# Fitting an antibody to the charged surface of a (2Fe-2S)-binding protein

This site on a (2Fe-2S)-binding protein mixes acidic and basic side chains with exposed backbone and a few hydrophobic residues. Water already suits the polar groups well, so an antibody that covers them has to offer good replacement partners in the right places.

The target sequence: MGNFIKAGKSVEFQDGAMKKVPVKGREILVARVEGNYYAADNRCPHMGGDLSLGKLEGTIVTCPRHSSRFDLKDGKLIRWMKGSGLFYTVGKVLKSPRPLPVCNVKVEGDDVLVEI

The starting antibody Fv: VH: EVQLQESGPSLVKPSQTLSLTCSVTGDDISAQWYSWIRKFPGNKLEYMGYINPSGSANYHPSLKSRISITRDTSKNQHYLQLSSVTTEDTATYYCANLNRQYWGEGTLVTVSA VL: DIVLTQSPATLSVTPGDSVSLSCRASQSIDKFLHWYQQKSHESPRLLIKYASTLHSGIPSRFSGSGSGTDFTLSINSVETEDFGMYFCQQSEDDPYTFGGGTKLEIK

Predicted structure:
Amino acid sequence: MGNFIKAGKSVEFQDGAMKKVPVKGREILVARVEGNYYAADNRCPHMGGDLSLGKLEGTIVTCPRHSSRFDLKDGKLIRWMKGSGLFYTVGKVLKSPRPLPVCNVKVEGDDVLVEI
Amino acid sequence: EVQLQESGPSLVKPSQTLSLTCSVTGDDISAQWYSWIRKFPGNKLEYMGYINPSGSANYHPSLKSRISITRDTSKNQHYLQLSSVTTEDTATYYCANLNRQYWGEGTLVTVSA
Amino acid sequence: DIVLTQSPATLSVTPGDSVSLSCRASQSIDKFLHWYQQKSHESPRLLIKYASTLHSGIPSRFSGSGSGTDFTLSINSVETEDFGMYFCQQSEDDPYTFGGGTKLEIK
């Protein structure tokens, strides 16, 4: 239960794009997709990769380090890491699969606000 | 209202460098992913590579030794260079933003002696 | 590279027929499979994303199914504007790849 803090102006967020935004000392990933805004922790829960340097395809973000994939709509885990067999199994044992923490977003006038 | 337009020569001689420009209006390319895709005679499509918002490019491995994708954000353009072309590089070349589904009209480049 | 094999290469139908186009991947690509249509002298047009999600503005007669290695594009009651080429494309891994295409033509 937090407060809505301004992450930026709507003109700063291009449709189909994402960027890292400092919000009250935290790194927040903010994306705009088909006119809607999404926000999440910028650090990949797998191994701390910078998600803002990854790919955004629809609402799905792909981490640049180990290709973890998450849906920004709800943080749902789509893929924990790229690979199969032994490497995939060892990766799950070393760090448990988990969703990407997401934040609520609202727009007031031209302001994009993120709940921290 | 976002428009992509490819431009460059329609005829290139073997061993030369093919150079194409993708001009973008209605969008700021600095925050977007842009791809180059080509369609060969016979309707085969090849994903050539992309340039990301940081300006870094990624290339199809078969092209890596002779391809360069770059951009100039002040002109809102991105560029394709393909060196040492052969007749097998004859294709229609597209620039695209696949995430938002904006495509250029494509430009046919013929490689012929 | 992940190879996408489309079948049949050509499909001849009468308007009003319902058809299915196949795309098979050389390895699992989960749901990271997309379908494009390309008519003569036009750029590719996205129809279906992530195996089964209809792209905005695409008629509901188009649908997609499948996951892993086997995928299907279905067209319920083909219309005259649907004739052209259909390509599948995967985004599971770099380089992204396209299938060889299926030509949908009038019988």

Numbering is sequential along each chain. All structures and changes in binding here come from computation, with nothing measured. Each mutant is built on the best design so far and compared with it.

## Light-chain tyrosine 96 to leucine

The light-chain tyrosine 96 to leucine mutant is predicted to perform far worse than the starting design. From CDR-L3, Tyr96 hydrogen bonds to the target's Lys55 and Glu57. Leucine is shorter and has no hydroxyl, so it probably leaves those charges poorly served, though the model cannot place this mutant reliably. Tyr96 stays.

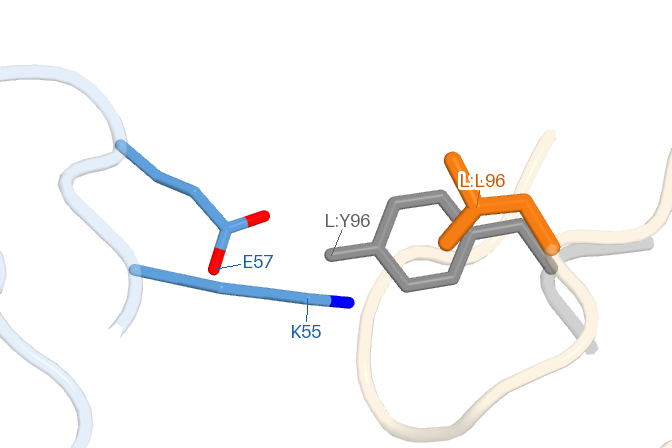
Light-chain tyrosine 96 to leucine beside target Lys55 and Glu57, with the old side chain in gray, the new one in orange and target residues in blue. Here and below, any dashes link polar atoms that lie close in one sampled model; a bond that most other predictions lack is treated as absent in the text.

## Heavy-chain arginine 100 to proline

Changing heavy-chain arginine 100 to proline hurts predicted binding badly. Arg100, in CDR-H3, forms a salt bridge with the target's Asp15, hydrogen bonds to its backbone and rests against Gly16. Proline removes the charge and constrains the loop, and either could matter. No trustworthy pose emerges, and the mutation is dropped.

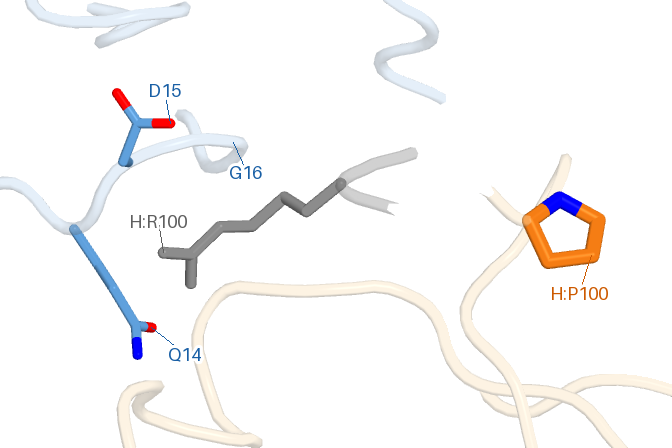
Heavy-chain arginine 100 to proline, overlaid on the earlier pose near target Gln14, Asp15 and Gly16.

## Heavy-chain asparagine 99 to tyrosine, light-chain lysine 49 to asparagine

With heavy-chain asparagine 99 to tyrosine and light-chain lysine 49 to asparagine, the complex is expected to be much weaker. Asn99, in CDR-H3, hydrogen bonds to the target backbone at Gly16, Leu56 and Gly58, a job for a compact amide that a bulky ring is unlikely to copy. The framework residue Lys49 also gives up the charge it paired with the target's Glu34. The mutant's pose is uncertain and the two effects cannot be separated. Neither mutation is kept.

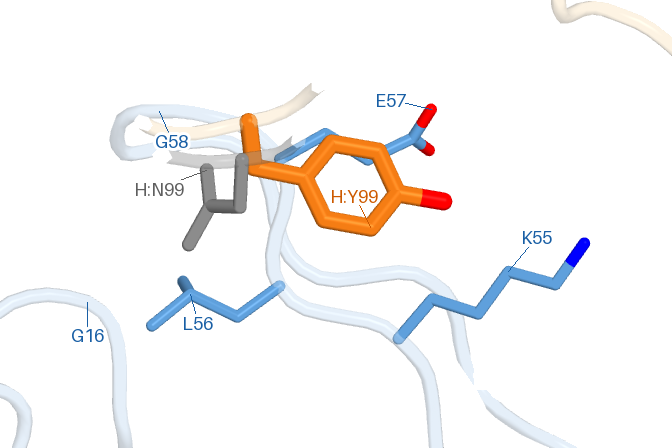
Heavy-chain asparagine 99 to tyrosine among target Gly16, Lys55, Leu56, Glu57 and Gly58.

## Heavy-chain aspartate 27 to glutamine, light-chain phenylalanine 32 to tyrosine

Following heavy-chain aspartate 27 to glutamine and light-chain phenylalanine 32 to tyrosine, modelled binding is severely impaired. Asp27 only grazes the target's Gln14, while Phe32, in CDR-L1, lies against the target's Arg69 and Ile78. An added hydroxyl might crowd that patch, but without a dependable pose or a single mutant this is a guess. Both are discarded.

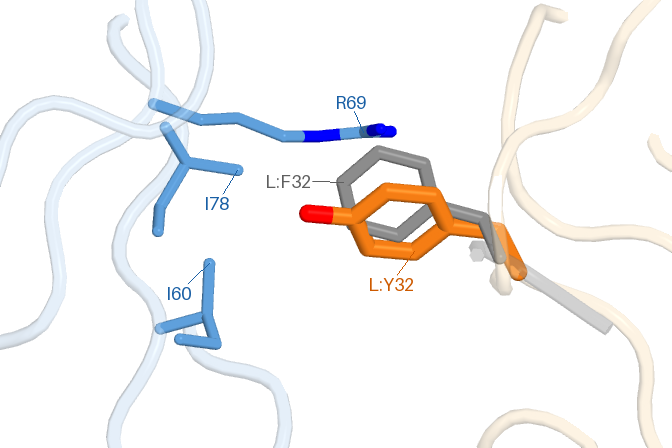
Light-chain phenylalanine 32 to tyrosine beside target Ile60, Arg69 and Ile78.

## Heavy-chain alanine 31 to methionine, asparagine 99 to valine, arginine 100 to lysine

Together, heavy-chain alanine 31 to methionine, asparagine 99 to valine and arginine 100 to lysine likely make a far looser binder. Methionine adds bulk where Ala31 meets the target's Gln14, and valine lacks the amide with which Asn99 reaches the target backbone. Lysine keeps a positive charge for the target's Asp15, but with different geometry. The model finds no convincing arrangement, and the starting design stands.

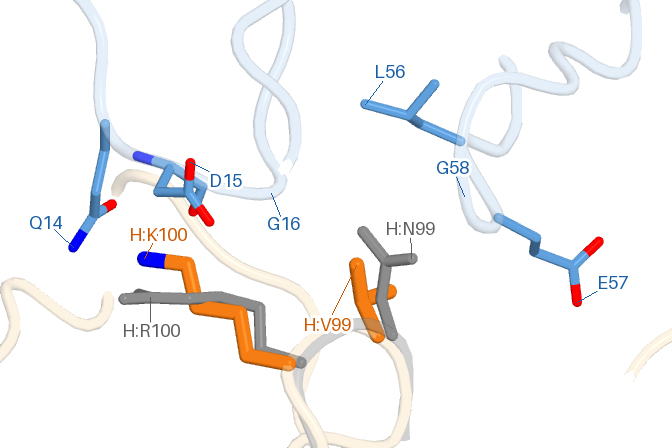
Heavy-chain asparagine 99 to valine and arginine 100 to lysine, overlaid on the earlier pose near target Gln14, Asp15, Gly16, Leu56, Glu57 and Gly58.

## Heavy-chain glutamine 32 to tyrosine

The heavy-chain glutamine 32 to tyrosine mutant performs better than the best design so far in the prediction. In CDR-H1, Gln32 hydrogen bonds to the target's Gln14 and Asp15 backbone. Tyrosine keeps the backbone bond and trades Gln14 for packing against Gly16 and Ala17, whose small size plausibly leaves room for a ring.

The neighbors shift too. Heavy-chain Trp33 leaves the target's Gly54, packs against Glu57 and hydrogen bonds to the Leu56 backbone. Heavy-chain Asp28 loses its bond to Gln14, and Arg100 eases away from Asp15. Tyr32 is carried forward.

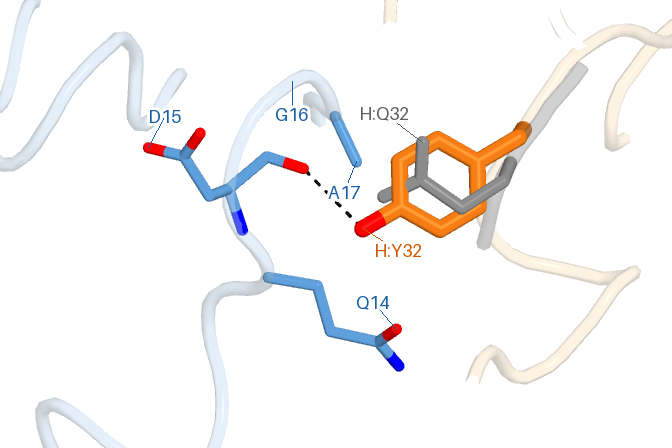
Heavy-chain glutamine 32 to tyrosine beside target Gln14, Asp15, Gly16 and Ala17.

## Heavy-chain alanine 31 to valine

Heavy-chain alanine 31 to valine hurts computed binding. Ala31 now only brushes the target's Gln14 and Ala17. Valine packs against Gln14, and light-chain Tyr50 gains contact with the target's Glu57, but heavy-chain Trp33 loses its Leu56 bond and Glu57 packing. The extra bulk may nudge CDR-H1 out of position. Ala31 stays.

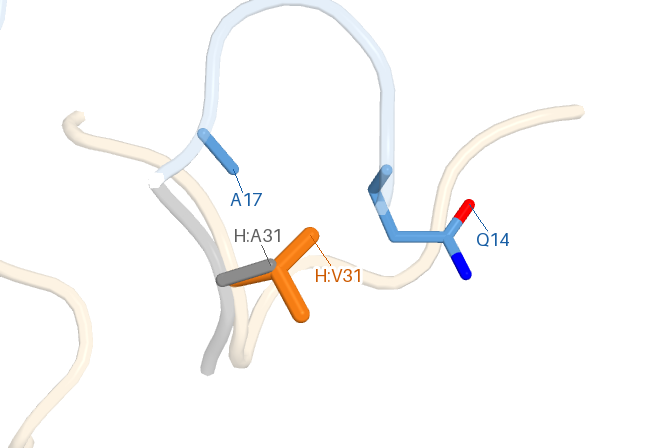
Heavy-chain alanine 31 to valine near target Gln14 and Ala17.

## Heavy-chain tryptophan 33 to isoleucine and serine 54 to asparagine, light-chain serine 91 to threonine

Combining heavy-chain tryptophan 33 to isoleucine and serine 54 to asparagine with light-chain serine 91 to threonine gives a much weaker predicted complex. Isoleucine still touches the target's Lys55, but loses Glu57 and has no ring NH to offer the Leu56 backbone. Asn54 makes no lasting contact where serine skimmed the target's Leu53. Thr91 preserves the backbone bond to the target's Arg69, although neighboring Glu92 loses its own. The missing indole is a plausible cause, but it is not tested alone. All three are rejected.

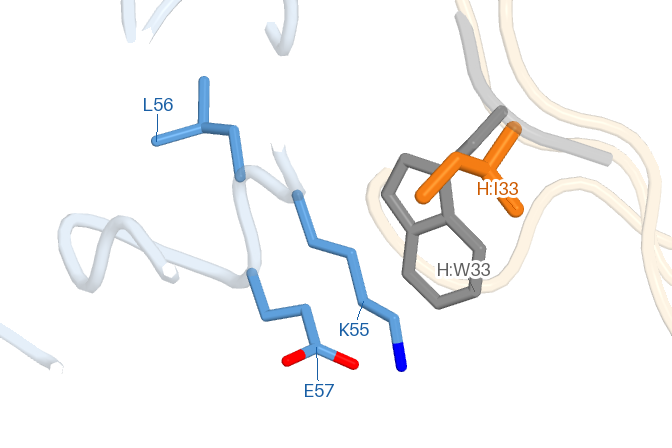
Heavy-chain tryptophan 33 to isoleucine beside target Lys55, Leu56 and Glu57.

## Heavy-chain tyrosine 32 to histidine, serine 54 to phenylalanine, asparagine 99 to methionine

After heavy-chain tyrosine 32 to histidine, serine 54 to phenylalanine and asparagine 99 to methionine, predicted binding falls sharply. His32 bonds to the target's Gln14 in place of tyrosine's contacts with Asp15, Gly16 and Ala17. Met99 packs against the target's Lys55 and Glu57 but forfeits asparagine's backbone bonds, and Trp33 loses its hold on Leu56 and Glu57. Phe54 does reach the target's Leu53, and Arg100 bonds to the Asp15 backbone, but these gains apparently cannot cover the losses. None of the mutations is kept.

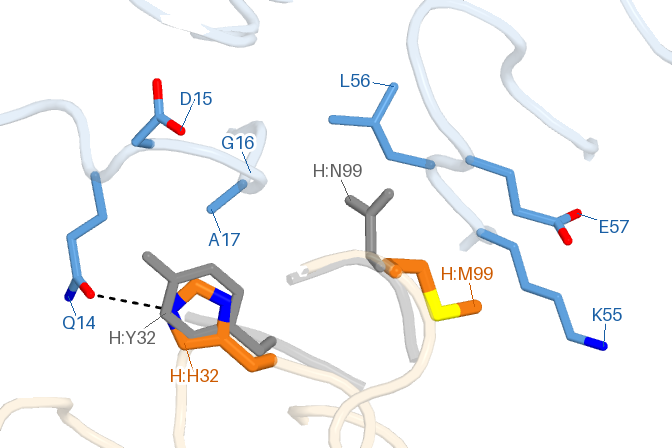
Heavy-chain tyrosine 32 to histidine and asparagine 99 to methionine, with target Gln14, Asp15, Gly16, Ala17, Lys55, Leu56 and Glu57.

## Heavy-chain aspartate 28 to leucine, light-chain aspartate 93 to glutamate

Heavy-chain aspartate 28 to leucine with light-chain aspartate 93 to glutamate likely loosens binding. Leu28 loses aspartate's faint contact with the target's Gln14. Glu93, in CDR-L3, keeps the packing and salt bridge with the target's Lys82, which now pairs with light-chain Glu92 as well. The contacts do not explain the decline, and both aspartates stay.

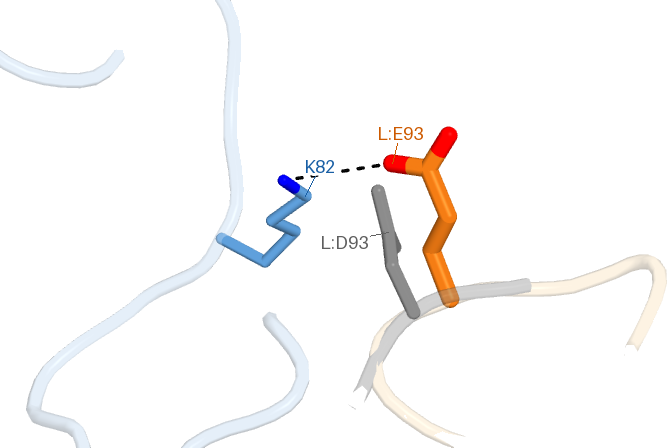
Light-chain aspartate 93 to glutamate beside target Lys82.

## Heavy-chain tyrosine 50 to proline, arginine 100 to tyrosine

The mutant with heavy-chain tyrosine 50 to proline and arginine 100 to tyrosine is predicted to fare far worse than the best design so far. Tyr50, in CDR-H2, lies against the target's Lys55, and proline removes that ring while possibly distorting the strand. Arg100 has only glancing contact with the target's Asp15 and Gly16 at this stage, though its charge may still help. No reliable pose is available to tell these apart, and both mutations are dropped.

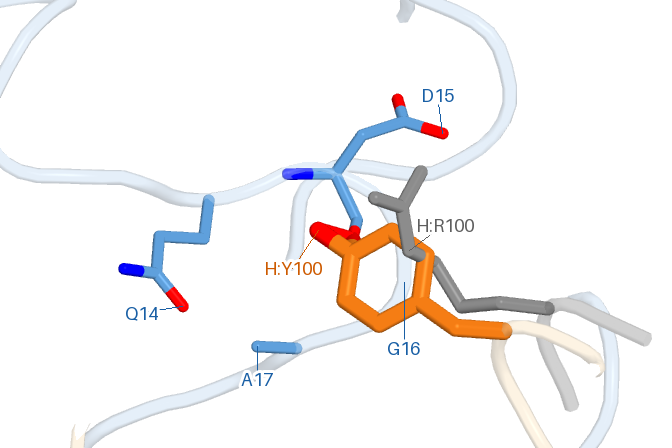
Heavy-chain arginine 100 to tyrosine near target Gln14, Asp15, Gly16 and Ala17.

## Heavy-chain serine 56 to asparagine

Heavy-chain serine 56 to asparagine hurts modelled binding. Neither side chain at this CDR-H2 position makes steady contact with the target, so the effect is presumably indirect. Heavy-chain Tyr32 picks up packing against the target's Gln14, while Trp33 again loses its bond to the Leu56 backbone. Asn56 is not adopted.

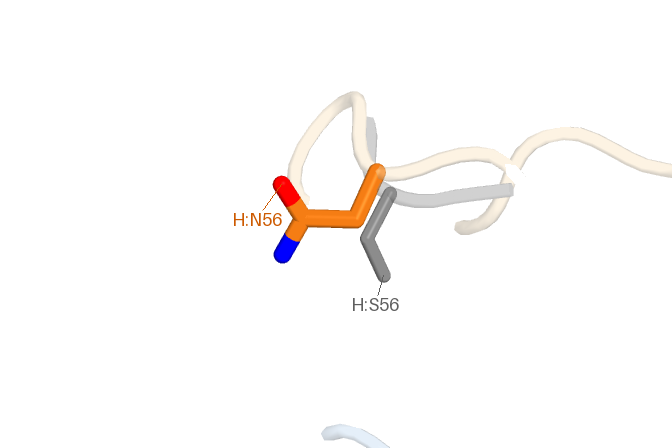
Heavy-chain serine 56 to asparagine, with no target residue near enough to draw.

## Heavy-chain aspartate 28 to serine, tyrosine 32 to glutamine

With heavy-chain aspartate 28 to serine and tyrosine 32 to glutamine, the complex is expected to bind less tightly. Heavy-chain Asp27 and the Ser28 backbone now bond to the target's Gln14, and Arg100 packs against Asp15 again. Gln32 keeps the Asp15 backbone bond, but the packing on Gly16 and Ala17 goes, as does Trp33's bond to Leu56. This largely reverses the earlier tyrosine mutation and suggests that bonds to Gln14 are a poor substitute. Asp28 and Tyr32 remain.

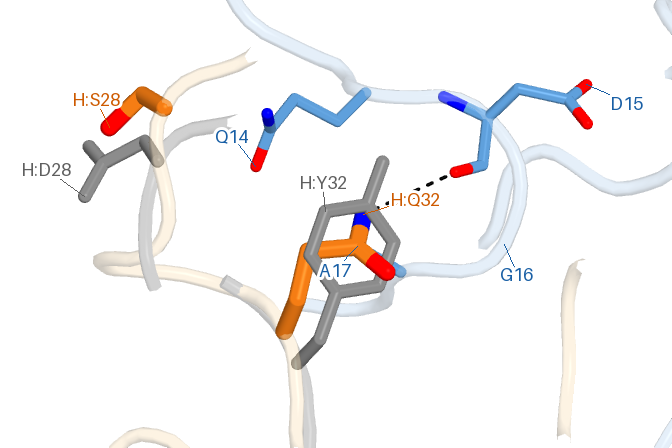
Heavy-chain tyrosine 32 to glutamine and aspartate 28 to serine, with target Gln14, Asp15, Gly16 and Ala17.

## Heavy-chain proline 53 to valine, serine 56 to glycine

Following heavy-chain proline 53 to valine and serine 56 to glycine, predicted binding improves. Pro53 hardly reaches the target's Gly54, whereas valine packs against Leu53, a natural hydrophobic partner. Heavy-chain Arg100 also regains its bond to the Asp15 backbone. Gly56 makes no steady contact, but may let CDR-H2 bend more easily. The credit cannot be divided, and both mutations are carried forward.

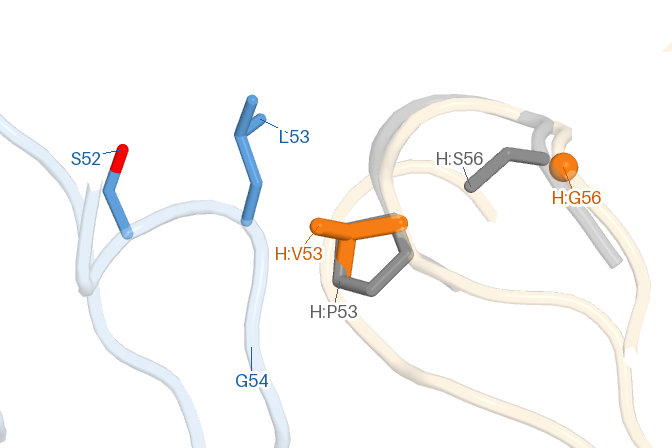
Heavy-chain proline 53 to valine and serine 56 to glycine near target Ser52, Leu53 and Gly54.

## Heavy-chain tyrosine 50 to tryptophan and serine 54 to alanine, light-chain glutamate 92 to glutamine

Heavy-chain tyrosine 50 to tryptophan and serine 54 to alanine, with light-chain glutamate 92 to glutamine, likely make a tighter binder. The larger ring of Trp50 covers the target's Gly54 as well as Lys55. Ala54, like serine, only skims the target's Leu53, while nearby Asn52 gains a bond to that residue's backbone.

In the light chain, Gln92 gives up salt bridges to the target's Arg69 and Arg79 but keeps a backbone bond to Arg79. Asp93 takes over the pairing with Arg79, and Tyr96 adds packing against Lys55. Broader packing may outweigh the lost charge, though no mutation is isolated. All three are kept.

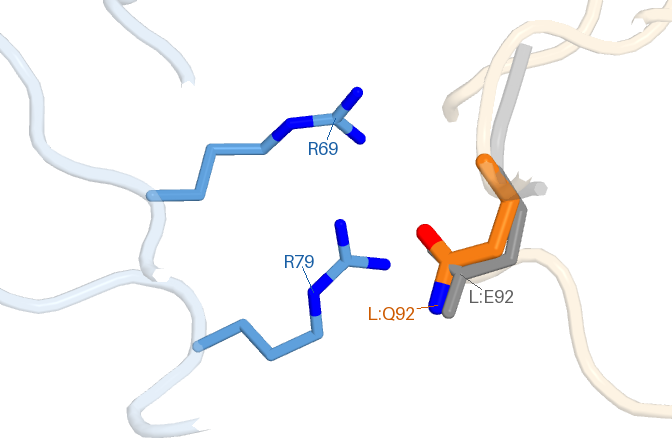
Light-chain glutamate 92 to glutamine beside target Arg69 and Arg79.

## The resulting design

That last mutant is the best overall, with a confidently modelled interface and far better predicted binding than the start. It carries heavy-chain Tyr32, Trp50, Val53, Ala54 and Gly56, plus light-chain Gln92.

Its sequence: VH: EVQLQESGPSLVKPSQTLSLTCSVTGDDISAYWYSWIRKFPGNKLEYMGWINVAGGANYHPSLKSRISITRDTSKNQHYLQLSSVTTEDTATYYCANLNRQYWGEGTLVTVSA VL: DIVLTQSPATLSVTPGDSVSLSCRASQSIDKFLHWYQQKSHESPRLLIKYASTLHSGIPSRFSGSGSGTDFTLSINSVETEDFGMYFCQQSQDDPYTFGGGTKLEIK

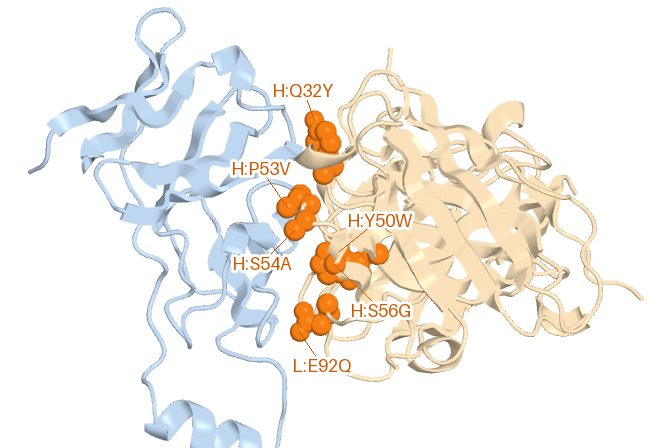
The whole final complex, with the target in pale blue, the binder in pale orange and side chains that differ from the start as orange spheres.

## What this target wants from a binder

The predictions favor aromatic and compact polar side chains around the target's stretch from Leu53 to Gly58. Heavy-chain Trp33 and Trp50 cover Lys55, while light-chain Tyr96 hydrogen bonds to Lys55 and Glu57. The small amides of heavy-chain Asn52 and Asn99 serve exposed backbone. Trp33's bond to Leu56 is a useful sign, since it disappears in several mutants predicted to be weaker.

Over the target's Asp15 to Ala17, the models prefer tyrosine at heavy-chain 32 with a small alanine beside it at 31. Light-chain Phe32 and Tyr50 supply rings for the patch around Ile60 and Ile78. Light-chain Asp93 and Asp94 provide negative charge for Arg79 and Lys55, while position 92 can be neutral, at least alongside the other final mutations.

The predictions argue against leucine at light-chain 96, proline at heavy-chain 100, extra bulk at heavy-chain 31 and asparagine at heavy-chain 56. Replacing heavy-chain Trp33 or Asn99 also looks risky, although both are only changed in combinations. Above all, the models discourage trading the central backbone hydrogen bonds and ring packing for extra contact with the target's Gln14.